# Designing a nanobody against an Anaerococcus DUF2922 protein

A glutamate projects from a helix of our target, a DUF2922 domain-containing protein from Anaerococcus, placing a negative charge beside a hydrophobic patch and an exposed strand edge. The binder modelled against this site is a nanobody.

Target sequence: MTKTRIKMQFKDETGSTRIISIDRPREDITDTDVKNAMEEILAAKALSTKNGLLVEKVKAFKETVEQTDYKIA

Starting nanobody: EVQLLESGGGEVQPGGSLRLSCAASGFTFSSYAMSWYRQAPGKQREWVSHINPEGGAAYAESVKGRFTISRDNAKNTLYLQMSSLRAEDTAVYYCARFSLVGGVFSRVWGQGTLVTVKP

Predicted complex (target, then binder):
């Protein structure tokens, strides 16, 4: 089983790192799509942490995880 | 089933105004932030505006001062008032439901409504 997600990394007001994910992204997602999502998240003030609001985009990357089960029943 | 149905698009001259509407169903509208996006011919879809459930709004720099996002939670309707329209505003405009739950971001898209600004 293969699972793909996009991880968007931000900093909050204290400089601490936060990651927000897009699960099962469209295969045709572009750099601009990801940038726009990150800007919307910042503009929405969508996550207030105990350390304050998200204030800065740091990076974004696609992560692919493949899992193959062993039969154990 | 979540549905978002945009309306109000059309042709308008530069400097004109239009009001877009987005009728929402299949979810608790008042609990979700909502957004407008647009896509010009041959270009990628871009964020235009966002409104949280409490009414706080944000705008892309290219539309600040000309566009106003609003919502009527009693009518499950999102609005975009566009004024001082320019040729560069020509695009298909999309309503989107914003969701950020458990650190996972997602959107549901409407079908879009065409706005054409012609001389």

Every structure and outcome here is a computed prediction, untested by experiment. Numbering runs sequentially along each chain, without an antibody scheme.

In the starting model, that glutamate, E40, accepts hydrogen bonds from binder S35 and Y37 and forms a salt bridge with binder R107. The nanobody's CDR3 loop lays F98, L100 and F105 on the hydrophobic patch, while its backbone pairs with that of target S21. Each variant carries substitutions in the parent, meaning the best nanobody so far.

1. Binder F105 rests against target M8, I22, A37 and I41, and R107 pairs with target E40. Does F105W with R107Y help or hurt? It hurts predicted binding badly, and no reliable pose emerges. Tryptophan may be too large for the patch, though its effect can't be separated from the change at 107.

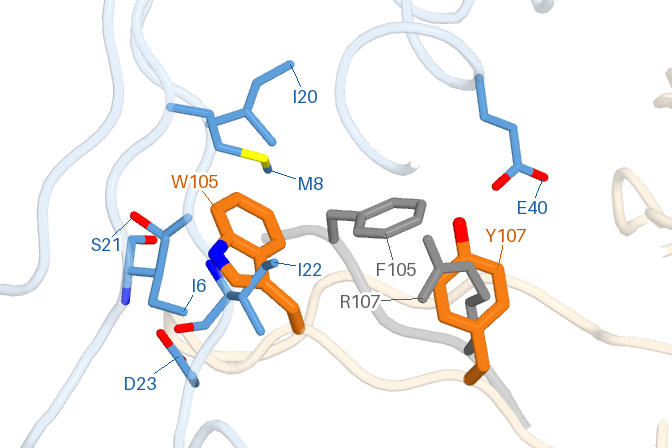
F105W and R107Y on the parent's pose near target M8, I22 and E40, with old side chains gray, new ones orange and target residues blue. Throughout, dashed lines are the polar contacts of just the one model drawn; the text goes by what most predictions agree on, which may be fewer bonds.

2. S31, in CDR1, has no lasting contact with the target. With S31R, is binding tightened or loosened? Tightened, by the look of the prediction, and this variant becomes the parent. The arginine finds no regular partner either, so the contacts don't explain the gain.

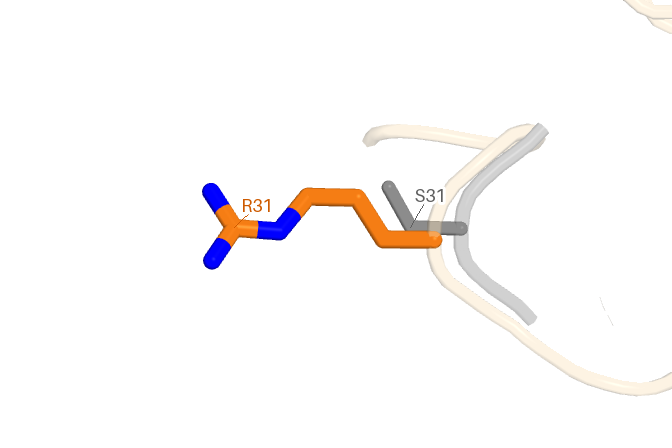
S31R, with no target residue near enough to draw.

3. A58, in CDR2, leans on target A43. If only improvements are worth keeping, does A58T qualify? It doesn't; predicted binding goes down. Threonine hydrogen-bonds to the backbone of target A44 and touches target K45, while binder W47 and H50 gain packing nearby. But binder S35 loses its bond to target E40, and binder Q44 leaves target T32. The branched side chain may shift the nanobody at the expense of those contacts.

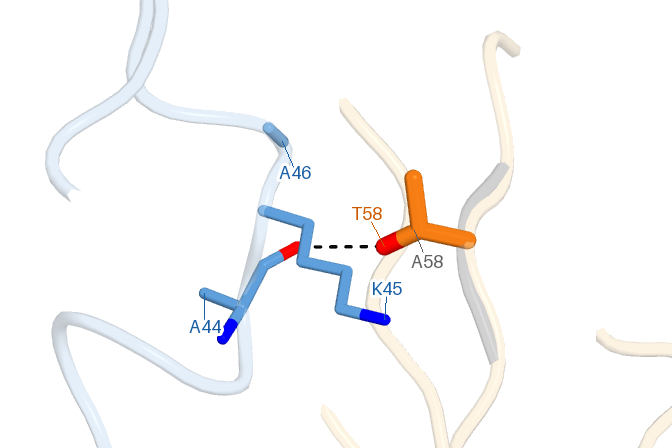
A58T near target A44, K45 and A46, with the parent laid onto the new pose.

4. In CDR3, L100 covers target I20 and L47, and R107 bridges to target E40. Do L100G and R107V bring about stronger binding than the parent's? No, modelled binding weakens sharply, with no dependable placement. Glycine removes a hydrophobic side chain and could loosen the loop, although valine may contribute too.

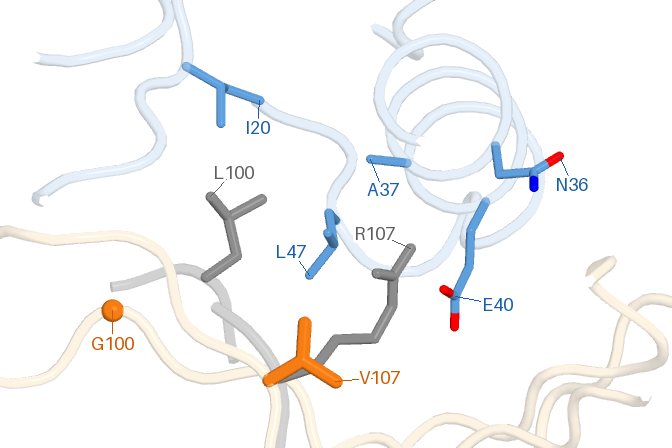
L100G and R107V on the parent's pose, near target I20, E40 and L47.

5. H50, in CDR2, hydrogen-bonds to target E40 and touches target A44; G103, in CDR3, pairs with the backbone of target S21. Do H50P and G103Y improve binding? No, they make it worse in the model. Proline sits against target A43 and A44, and tyrosine keeps the backbone pairing while reaching target L47. Proline cannot bond to the glutamate, however, and binder Q44 and R45 lose hydrogen bonds to target T32 and N36. These losses plausibly outweigh the added packing.

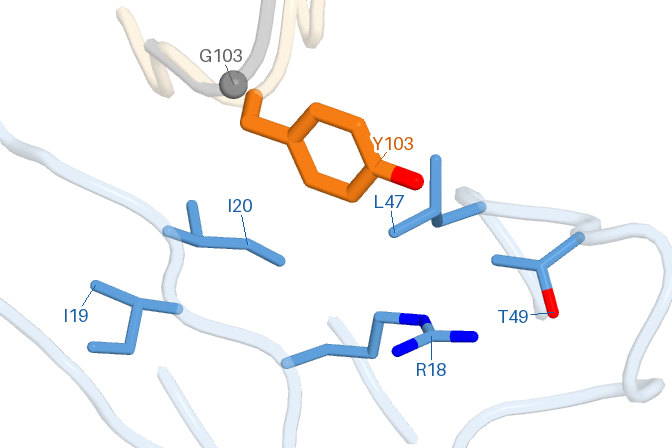
G103Y beside target I19, I20 and L47.

6. The ring of binder F98 lies on target E40 and I41. Is F98R a help or a hindrance? A large hindrance to predicted binding, leaving no trustworthy pose. Arginine looks attractive next to a glutamate, but this position probably needs a nonpolar surface to cover the isoleucine.

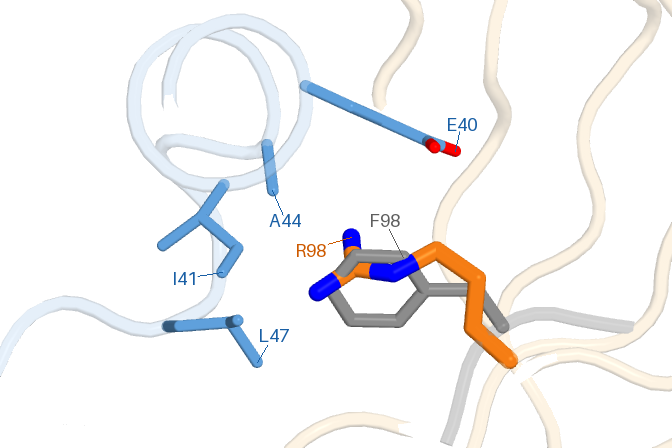
F98R on the parent's pose, near target E40, I41 and A44.

7. Binder F98 and F105 both touch target I41, with F105 also reaching target M8, I22 and A37. Do F98E and F105Y tighten or loosen binding? They loosen it greatly, according to the prediction, and the pose is unresolved. A carboxylate near target E40 and a hydroxyl in the hydrophobic patch could each be costly.

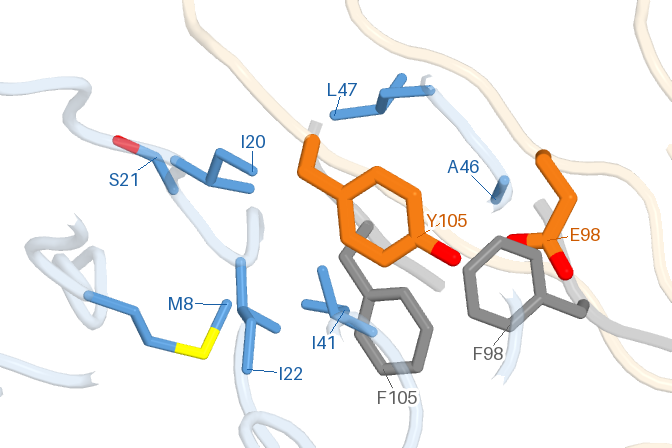
F98E and F105Y near target M8, I22 and I41.

8. F98I keeps a hydrophobic residue where the binder's ring meets target E40 and I41. Does it make the cut? It doesn't; expected binding falls, and the nanobody's placement is uncertain. The setback is smaller than with arginine, suggesting that nonpolar character matters but the ring's size or flatness matters too.

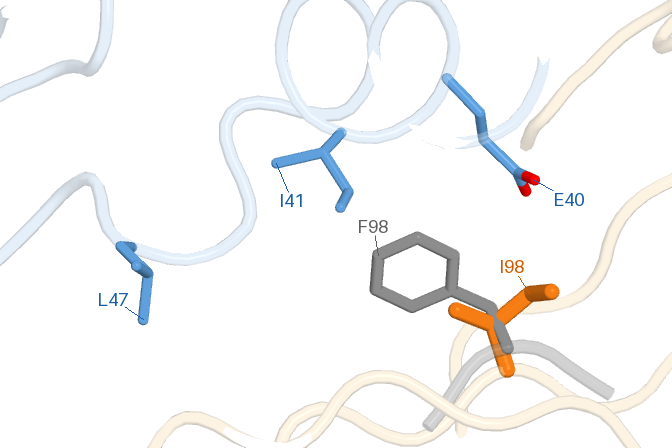
F98I beside target E40, I41 and L47.

9. Binder F98 covers target E40 and I41, while G103 bonds to the strand at target S21. Does F98K with G103M outperform the parent? No, computed binding is far weaker, with no convincing pose. Lysine on the hydrophobic patch is a likely cause, given the arginine result, but methionine isn't tested alone.

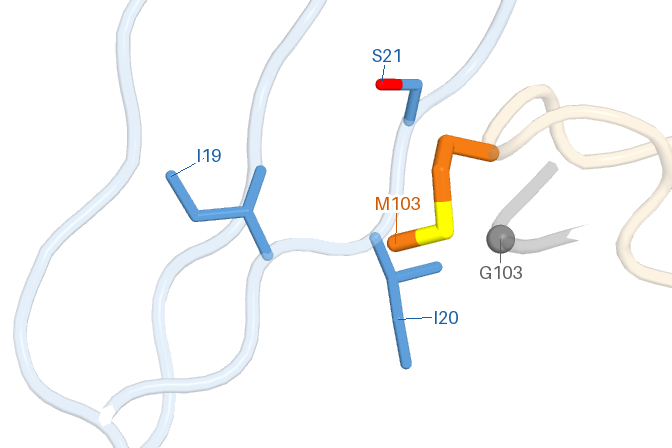
G103M on the parent's pose, along target I19, I20 and S21.

10. Binder A58 meets target A43, and F105 nestles among target M8, I22, A37 and I41. Do A58W and F105W help or hurt? They hurt predicted binding, and no clear arrangement appears. Both add bulk where space may be limited, so either could be responsible.

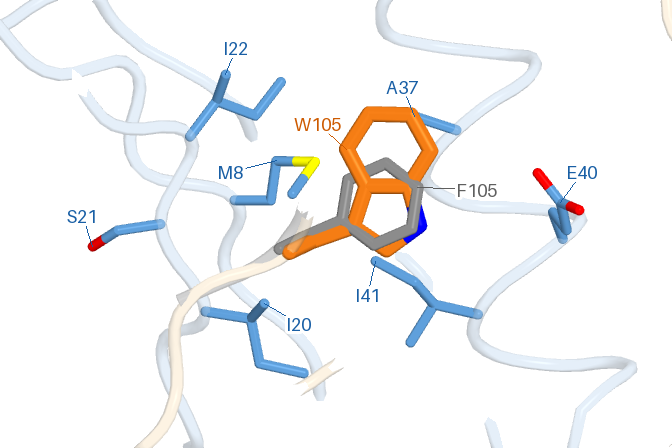
F105W among target M8, I22, A37 and I41.

11. N52, in CDR2, has no consistent target contact, while V104, in CDR3, rests on target D23. With N52Q and V104I, is binding tighter or looser? Much looser, the model suggests, and it offers no reliable pose. Each substitution adds only a methylene group, and the contacts don't explain so large a loss.

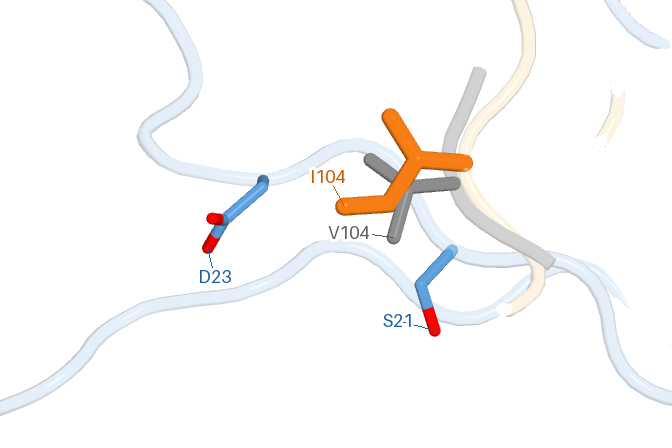
V104I beside target S21 and D23.

12. Binder H50 bonds to target E40, and L100 lies over target I20 and L47. Do H50K and L100F earn a place? They don't; predicted binding drops steeply, and the complex is poorly defined. Lysine may miss histidine's bonding geometry despite its complementary charge, or phenylalanine may crowd leucine's spot.

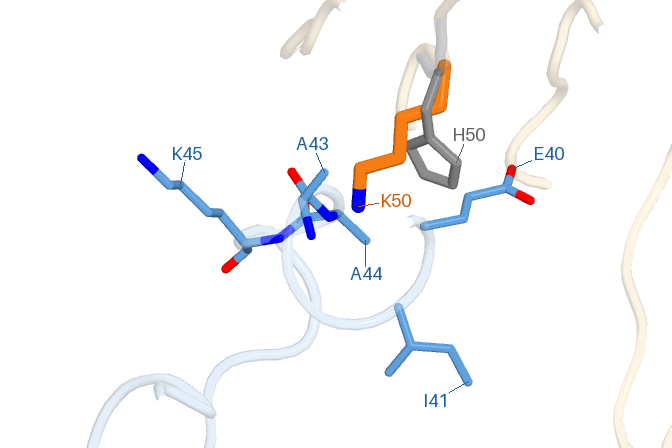
H50K on the parent's pose, near target E40, A43 and A44.

13. Binder A58 touches target A43, and R107 makes the salt bridge to target E40. Do A58S and R107L give stronger binding than the parent's? Yes, stronger binding is predicted, and both are carried forward. Serine keeps the packing on target A43 and hydrogen-bonds to its backbone, leucine only grazes the glutamate, and binder Q44 gains contact with target T30. Serine may fit where threonine is too bulky. Neither substitution can take sole credit, but the salt bridge appears dispensable.

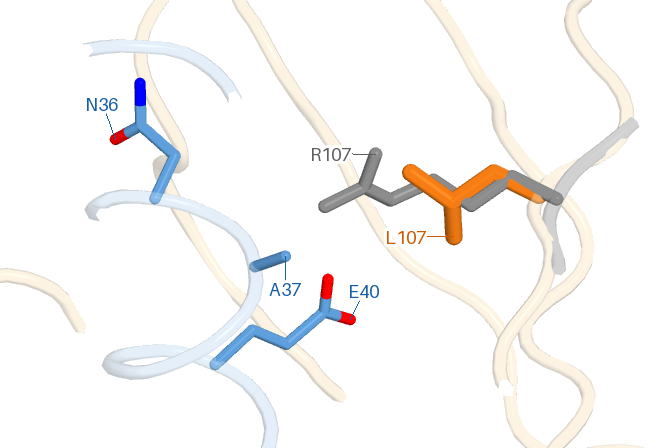
R107L near target N36, A37 and E40.

14. Binder L100 contacts target I20 and L47, and F105 fills the patch around target I22 and I41. Do L100G and F105Y improve binding? No, they make it far worse in the prediction, with no credible pose. Lost packing and a buried hydroxyl are both plausible causes.

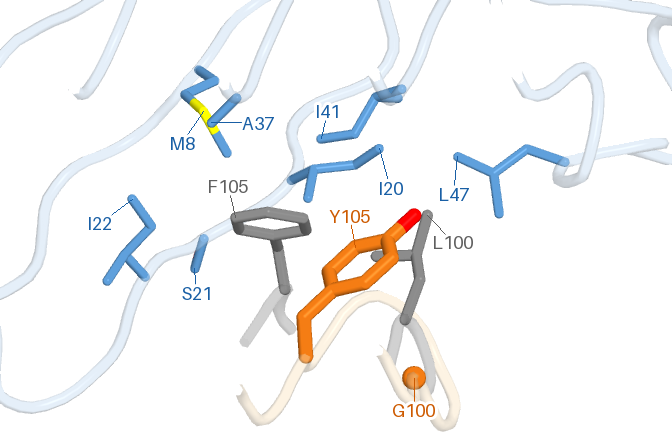
L100G and F105Y on the parent's pose, near target I20, I22, I41 and L47.

15. Neither A33 in CDR1 nor E54 in CDR2 stays in touch with the target. Do A33S and E54A help or hurt? They help predicted binding, and the variant becomes the parent. Neither new residue makes a lasting contact, though binder S58 now also touches target A44. Removing a negative charge may suit the acidic target helix, but that is conjecture.

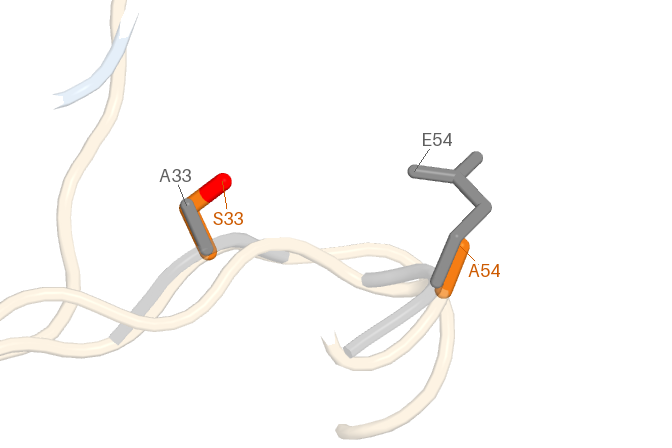
A33S and E54A, with no target residue near enough to draw.

16. Binder H50 bonds to target E40 and rests on target A44, while L100 now meets target I20 and A46. With H50F and L100F, is binding tightened or loosened? Greatly loosened, going by the model, which cannot place the nanobody reliably. Phenylalanine cannot supply histidine's hydrogen bond, and extra bulk at either position may add to the damage.

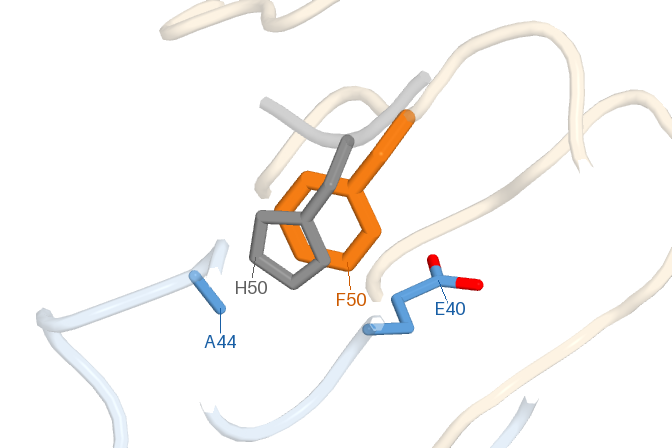
H50F beside target E40 and A44.

17. Binder V104 lies against target D23, and L107 just brushes target E40. Do V104T and L107S qualify as an improvement? They don't; predicted binding falls a long way, with no settled pose. Both make CDR3 more polar and might alter its shape, but these modest contacts don't account for the size of the loss.

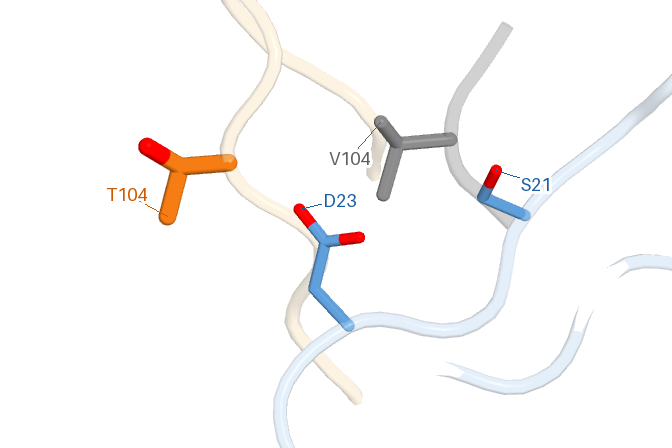
V104T on the parent's pose, beside target S21 and D23.

The best design is variant 15, which carries S31R, A33S, E54A, A58S and R107L. It is predicted to bind far better than the starting nanobody, with moderate confidence in the modelled interface.

Final nanobody: EVQLLESGGGEVQPGGSLRLSCAASGFTFSRYSMSWYRQAPGKQREWVSHINPAGGASYAESVKGRFTISRDNAKNTLYLQMSSLRAEDTAVYYCARFSLVGGVFSLVWGQGTLVTVKP

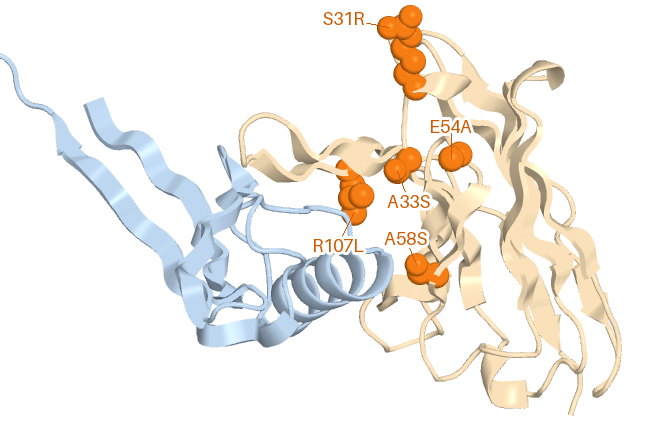
The final complex, with the target pale blue, the binder pale orange and side chains that differ from the start as orange spheres.

The predictions favor a hydrophobic CDR3 covering the patch between the target's helix and strand: phenylalanine at binder 98 and 105, leucine at 100 and valine at 104, with the backbones of 103 and 105 paired to target S21. The evidence is cleanest at 98, where arginine and isoleucine each lose alone. The other positions change only in pairs.

Around target E40, they favor hydrogen bonds from binder S35, Y37 and H50, and leucine can stand in for the salt-bridging arginine at 107. Small, polar serine suits binder 58, while framework Q44, R45 and W47 hold the target from T30 to A43. Positions without direct contacts are also worth exploring, as S31R shows. The changes to avoid, by these predictions, are charge at binder 98 and branching at 58 and, less certainly, replacing H50 or making the CDR3 contact residues bulkier or more polar.